Designing a minibinder against bacterial MsrA

How does a small helical protein hold on to a surface that mixes aromatic rings with charged and polar groups? It has to cover the rings without burying a charge that has no partner. That is the problem posed by bacterial peptide methionine sulfoxide reductase MsrA, an enzyme that repairs oxidised methionine.

The target sequence: MKKEIVVAGGCFWGVQEYYRRLKGVEETRVGYAQGSLENPNYVQVKRQISGHAECVRIVYDTDQITLEQLFDHLFRIIDPTSLNCQGNDVGTSYRTGIYPACAEDEAIARQFVAERQKDYDRPIVTEVERLVCFYDAEQEHQDYLVRHPQGYCHVDFSVMLPQERKA

The starting binder, 80 residues long: SRISDIIRRIENGEFANEGNEDLLEEARRKLKRIEDRARFREFMQVIKLLFEVKSIFEEAEIDELAVEVSEEMEEMPRQQ

Folding the sequences together gives this model.
């Protein structure tokens, strides 16, 4: 069965590429979510007043990967205690989050974060909120690291195990 | 460089009109940051700033500069 989840893990170029490589992930789109500005463009989000986070919408096959596994992967590639900053990227648009579309998935996400708190001395600041909106980012941002494979990326791809990667 | 040339043209008022002064000043500040990040070889930050500047020139309807920024992005090194 196919389901969707929206996550924010900092610059969406690296986050998209990580999930694109992951077995069970069938589709990824980068975009802007959770802000009040309708139909934002890239610079409007970078002005940090739109309320949007850079996000990835993930379509996954529940027979191949679980929602909890997708959250585990998110936590491998972010610092979930870092407020509005991942690597060299600073600003509210680079905040971390999990944005489920339904109450059942929201409960799973909240339980996941509560359980992971014991692994950190500082509070986890990754937010869990029901998805309000998602706007696709410009086409030039989609699959950016596929077209530029040696570009900067805050994401350490080596945290993905060989058996977790698509064949 | 293309970036410093664009900065000089903005500072000389080449594209100024009623209503775009704030956009041009925002673009100029980001272009200066591009020069700074490029000096330290922070090319992914340069690319991100170029996307921001391109978006500003599109908002200001300065197609010539939006095209020049696109060309700069295509000419950027793919790795450093």
């Amino acid at each position: 069965m196919k389901k969707e989840i929206v996550v924010a893990g900092g610059c969406f170029w690296g986050v998209q590429e990580y999930y694109r490589r992951l077995k069970g992930v069938e589709e990824t789109r980068v975009g802007y979510a959770q802000g009040s500005l309708e139909n934002p463009n890239y610079v409007q989000v970078k002005r940090q007043i739109s309320g949007h986070a850079e996000c990835v919408r993930i379509v996954y096959d529940t027979d191949q990967i679980t929602l909890e596994q997708l959250f585990d992967h998110l936590f491998r590639i972010i610092d979930p205690t870092s407020l509005n900053c991942q690597g060299n990227d600073v600003g509210t648009s680079y905040r971390t989050g999990i944005y489920p579309a339904c109450a059942e998935d929201e409960a799973i996400a909240r339980q996941f974060v509560a359980e992971r708190q014991k692994d950190y001395d500082r509070p986890i600041v990754t937010e869990v909120e029901r998805l309000v909106c998602f706007y696709d980012a410009e086409q030039e941002h989609q699959d950016y690291l596929v077209r530029h494979p040696q570009g900067y990326c805050h994401v350490d791809f080596s945290v993905m195990l060989p058996q977790e990667r698509k064949a | 460089s293309r970036i410093s040339d664009i900065i000089r043209r903005i500072e000389n008022g080449e594209f100024a009109n009623e209503g775009n002064e704030d956009l041009l000043e925002e673009a100029r500040r980001k272009l200066k940051r591009i020069e700074d990040r490029a000096r330290f070889r922070e090319f992914m930050q340069v690319i991100k700033l170029l996307f921001e500047v391109k978006s500003i020139f599109e908002e200001a309807e300065i197609d010539e500069l939006a095209v020049e920024v696109s060309e700069e992005m295509e000419e950027m090194p793919r790795q450093q």

All structures and binding effects here are computed, not measured, and may be mistaken. Each mutant is made from the working design, the best so far, and compared with it. Substitutions are always in the binder.

1. The starting binder has no reliable placement on the target, so K48 in its third helix and R78 in its tail have no assignable partners. Should we expect K48I/R78D to boost binding? No, a decline is predicted. The mutant is no better placed, so contacts cannot explain the result, and the starting design stays.

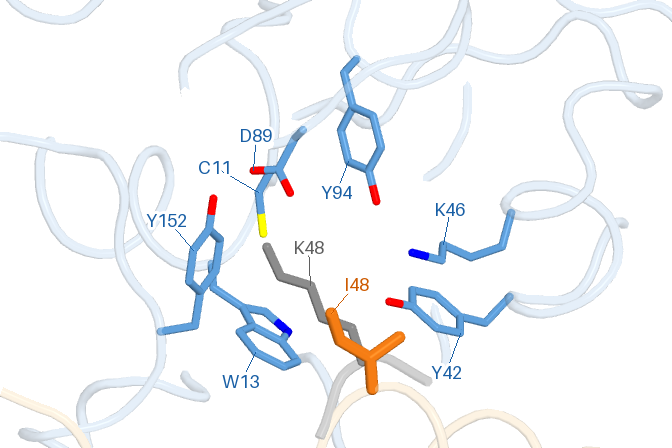
K48I near target C11, W13 and D89, with the old side chain gray, the new one orange and target residues blue. The close-ups each come from a single predicted structure, whose polar contacts are dashed; a bond that most other predictions lack is treated as absent in the text.

2. Binder K48 and I56, both in the third helix, have no known contacts. Does K48W/I56V raise, lower or preserve predicted binding? It lowers it. Adding a large ring and trimming a branched side chain leaves the docking uncertain, and neither can be singled out.

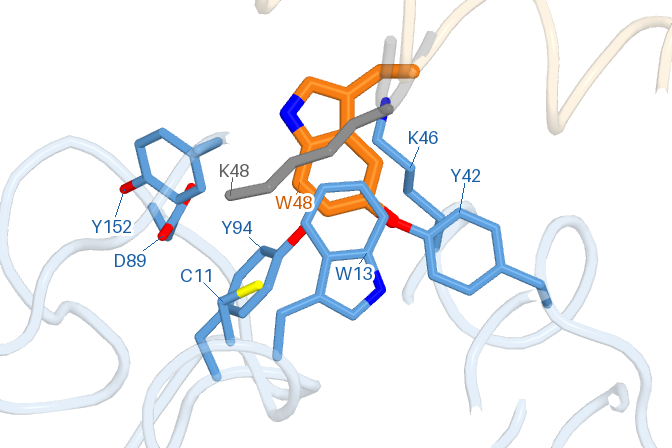
K48W near target C11, W13, D89 and Y152.

3. Binder L23, in the second helix, and M44, in the third, likewise lack defined partners. What does L23D/M44F do to binding? It weakens modelled binding. No trustworthy complex emerges to show why, and the pair is dropped.

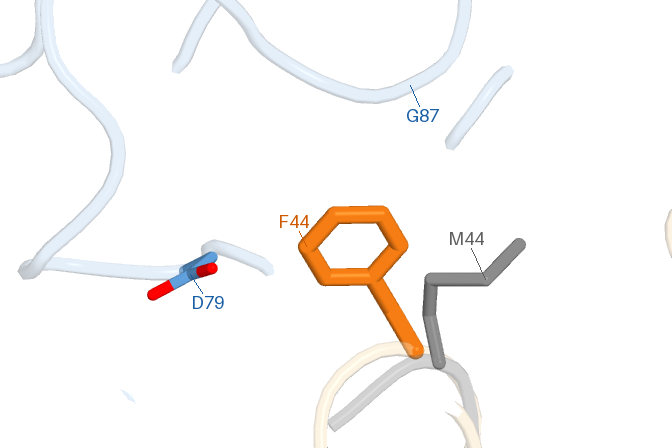
M44F near target D79 and G87, with the two designs overlaid.

4. Binder F51 and E59 lie in the still unplaced third helix. How would you characterise the effect of F51K/E59D? Unfavourable: predicted binding suffers. Trading a ring for a charge and shortening an acid yields no dependable interface to interpret.

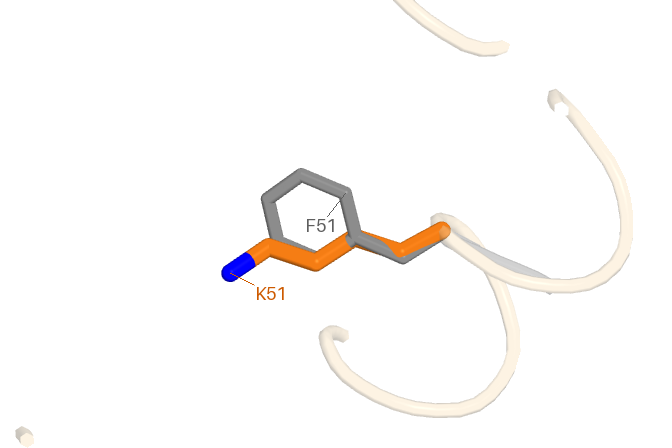
F51K with the two designs overlaid and no target residue close enough to draw.

5. Neither L23 in the binder's second helix nor Q79 in its tail has an established contact. Should we expect L23Q/Q79R to boost binding? Yes, a boost is predicted. The binder now docks in a definite way, with its third helix against the target. Neither new residue touches the target consistently, so the benefit may be indirect, perhaps through the binder's own fold. Both substitutions enter the working design.

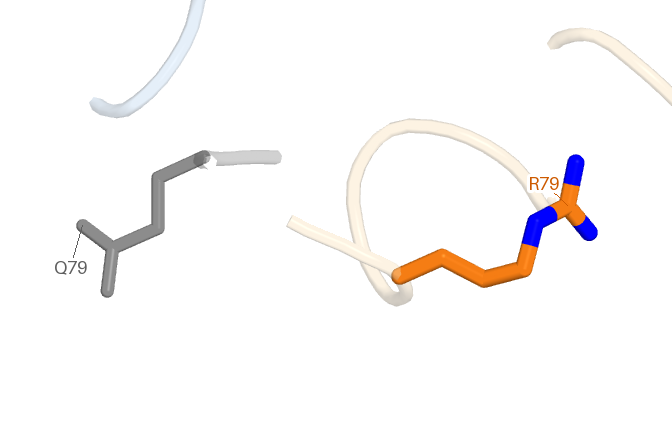
Q79R with the two designs overlaid and no target residue within drawing range.

6. Binder I56 now rests against target V43, while P77 in the tail makes no lasting contact. Does I56V/P77V raise, lower or preserve predicted binding? It lowers it sharply, and the docking becomes uncertain again. Valine offers less surface than isoleucine, and removing proline may loosen the tail, but this pair cannot separate those explanations.

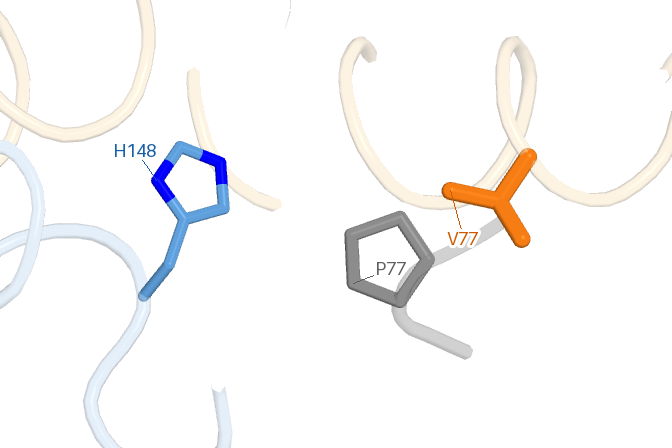
P77V near target H148, with the two designs overlaid.

7. Binder F51 nestles among target W13, Y42, E140, H141 and Y144, and binder I56 meets target V43. What does F51L/I56V do to binding? It greatly weakens predicted binding, leaving no reliable placement. Leucine is hydrophobic but lacks the flat ring that plausibly suits this aromatic patch, although the second substitution clouds that inference.

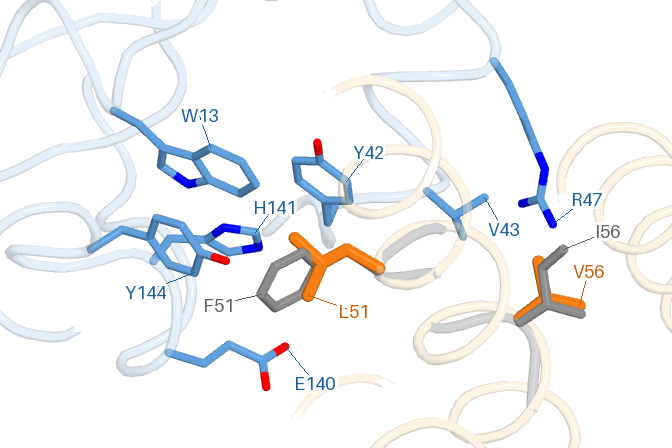
F51L/I56V among target W13, Y42, V43, H141 and Y144, with the two designs overlaid.

8. E26, in the binder's second helix, forms a salt bridge with target R47, and binder F51 occupies the aromatic patch. How would you characterise the effect of E26L/F51L? Strongly unfavourable: modelled binding suffers, and the complex is no longer well defined. Two large losses now share F51L, which casts suspicion on it, though removing the charge pair may also matter.

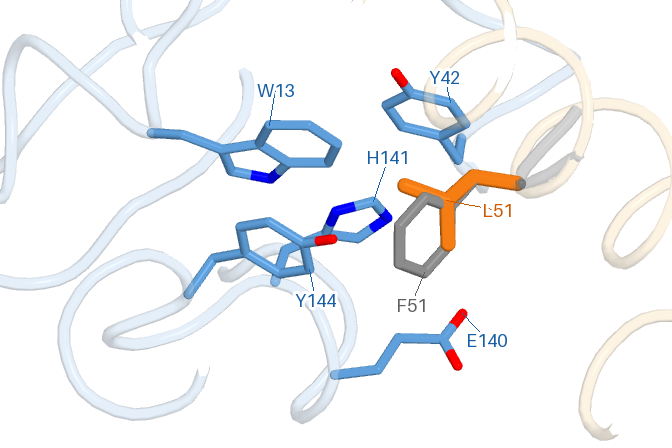
F51L among target W13, Y42, E140, H141 and Y144, with the two designs overlaid.

9. Binder F40 and V46, in the second and third helices, have no persistent target partners. Should we expect F40Q/V46A to boost binding? Yes, the prediction improves. The new residues also stay off the target, but binder M44 gains a contact with target G151 while binder I47 loses one with target W13. Shedding hydrophobic bulk may let the helix settle differently. Both substitutions are kept.

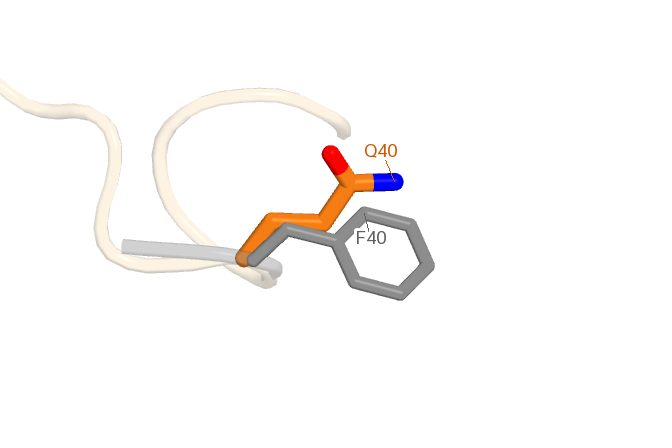
F40Q, with no target residue near enough to draw.

10. K54, in the binder's third helix, lies against target E140 and forms a salt bridge with it. Does K54S raise, lower or preserve predicted binding? It lowers it severely, and the binder loses its clear placement. This lone substitution isolates the lysine's importance: serine probably fails because it has neither the reach nor the positive charge to pair with the glutamate.

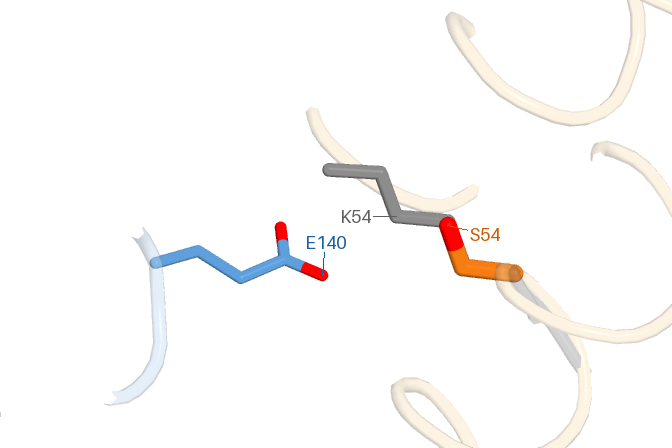
K54S beside target E140, with the two designs overlaid.

11. In the third helix, binder E52 leans on target Y42 and K46. Binder S55 hydrogen-bonds to target N41 and the backbone of V43, and also packs against V43. What does E52V/S55L do to binding? It weakens predicted binding by a wide margin, with no dependable docking left. Leucine cannot make serine's side-chain hydrogen bonds and may crowd the spot, while valine removes an acid near a lysine. Either could be responsible.

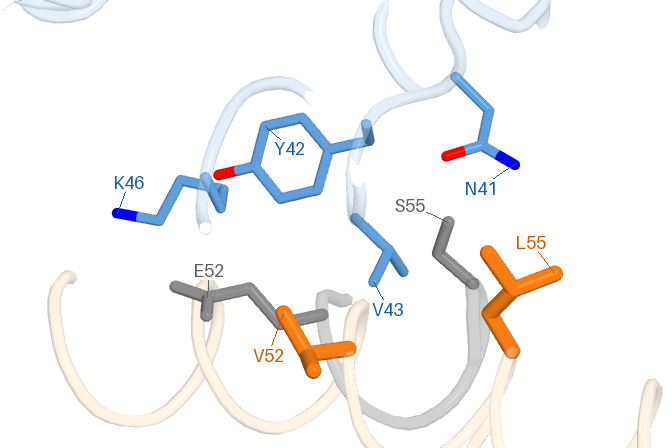
E52V/S55L beside target N41, Y42, V43 and K46.

12. M73, in the binder's fourth helix, has no regular contact with the target. How would you characterise the effect of M73I? Favourable: predicted binding improves. Isoleucine makes no consistent target contact either, so the interface does not explain the gain, and better packing within the binder is only a guess. M73I joins the working design.

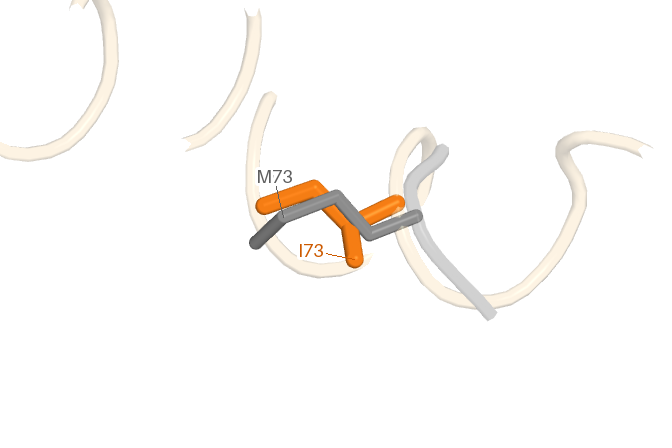
M73I, with no target residue close enough to show.

13. Binder K48 lies against target W13 and Y152 and forms a salt bridge with target D89, while binder F51 sits in the aromatic patch. Should we expect K48E/F51Q to boost binding? No, a steep decline is predicted, and the placement becomes unreliable. Glutamate would likely repel the aspartate, and glutamine replaces a ring with a polar amide. Their shares of the loss are unknown.

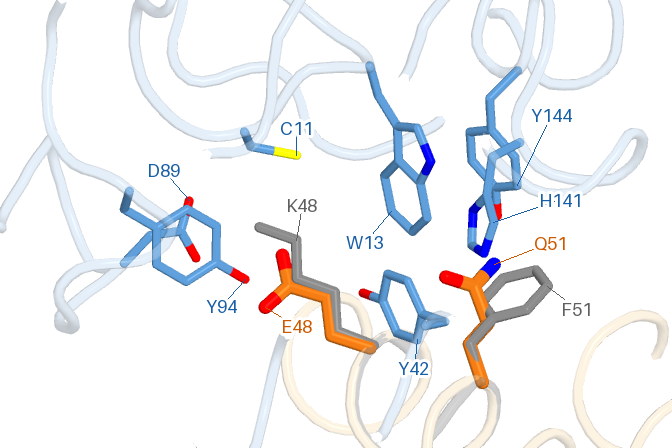
K48E/F51Q near target W13, Y42, D89, H141 and Y144, with the two designs overlaid.

14. R33, in the binder's second helix, has no stable target partner, and binder I56 touches target V43. Does R33E/I56V raise, lower or preserve predicted binding? It raises it, and both substitutions are carried forward. Binder V56 still reaches target V43, E33 stays off the interface, and binder K48 gains a contact with target C11. Neither substitution can claim the credit, but valine is tolerated here. That suggests the earlier losses involving I56V came from its companion substitutions or the different background.

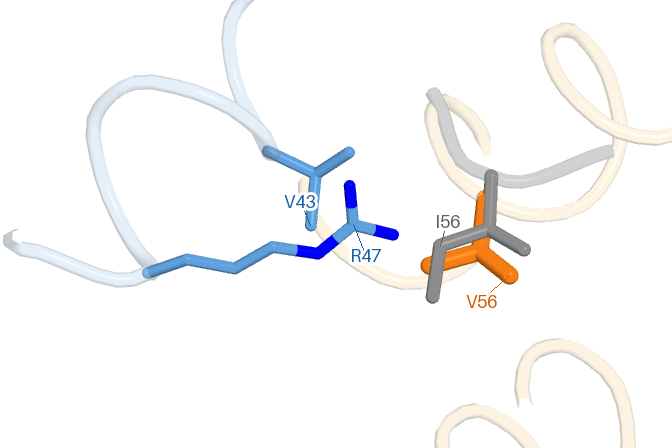
I56V beside target V43 and R47.

15. Binder F51 still contacts target W13, Y42, E140, H141 and Y144. What does F51T do to binding? It weakens predicted binding greatly, and no convincing complex remains. This time position 51 changes alone. Threonine is probably too small and polar to fill the patch, and the losses in mutants carrying leucine or glutamine also fit a need for the ring.

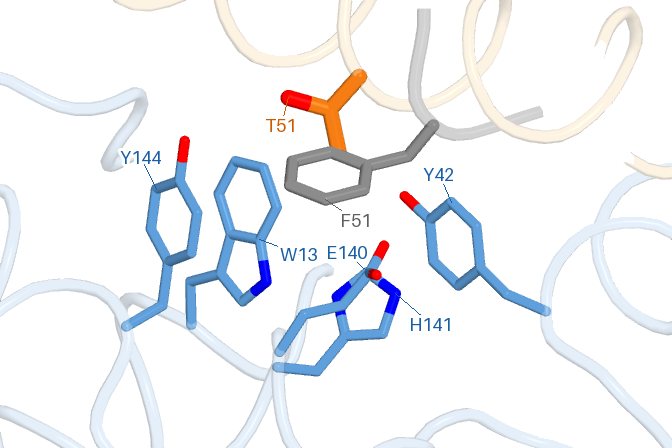
F51T among target W13, Y42, E140, H141 and Y144.

The best design overall is mutant 14, which carries L23Q/R33E/F40Q/V46A/I56V/M73I/Q79R. It has a confidently modelled interface and is predicted to bind far better than the start.

Its sequence: SRISDIIRRIENGEFANEGNEDQLEEARRKLKEIEDRARQREFMQAIKLLFEVKSVFEEAEIDELAVEVSEEIEEMPRRQ

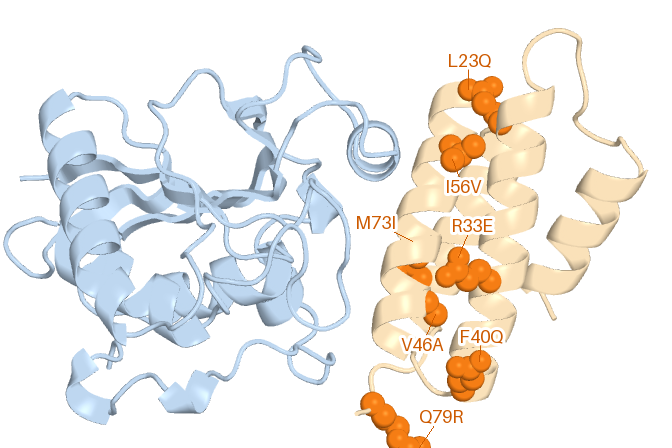
The whole final complex, with the target pale blue, the binder pale orange and side chains that differ from the start as orange spheres.

What does this target want? The predictions favour a binder whose third helix carries the interface, with phenylalanine at 51 among the target's aromatic rings and lysine at 54 paired with target E140. Single substitutions support both. Paired substitutions suggest, less firmly, keeping lysine at 48 for target D89 and W13, glutamate at 52 beside target Y42 and K46, and a small hydrogen-bonding serine at 55 for target N41 and V43. Valine suffices at 56.

Around this core in the final model, binder M44 and I47 cover target W13, binder Q45 hydrogen-bonds to target D89, binder E26 and E59 pair with target R47, and binder R78 reaches target Y144, H148 and G151. None of these was tested alone.

The predicted gains come mostly with substitutions outside the contact surface. The predictions favour exploring there, while avoiding loss of the ring at 51, removal or reversal of paired charges, and hydrophobic replacements for the polar residues at 52 and 55.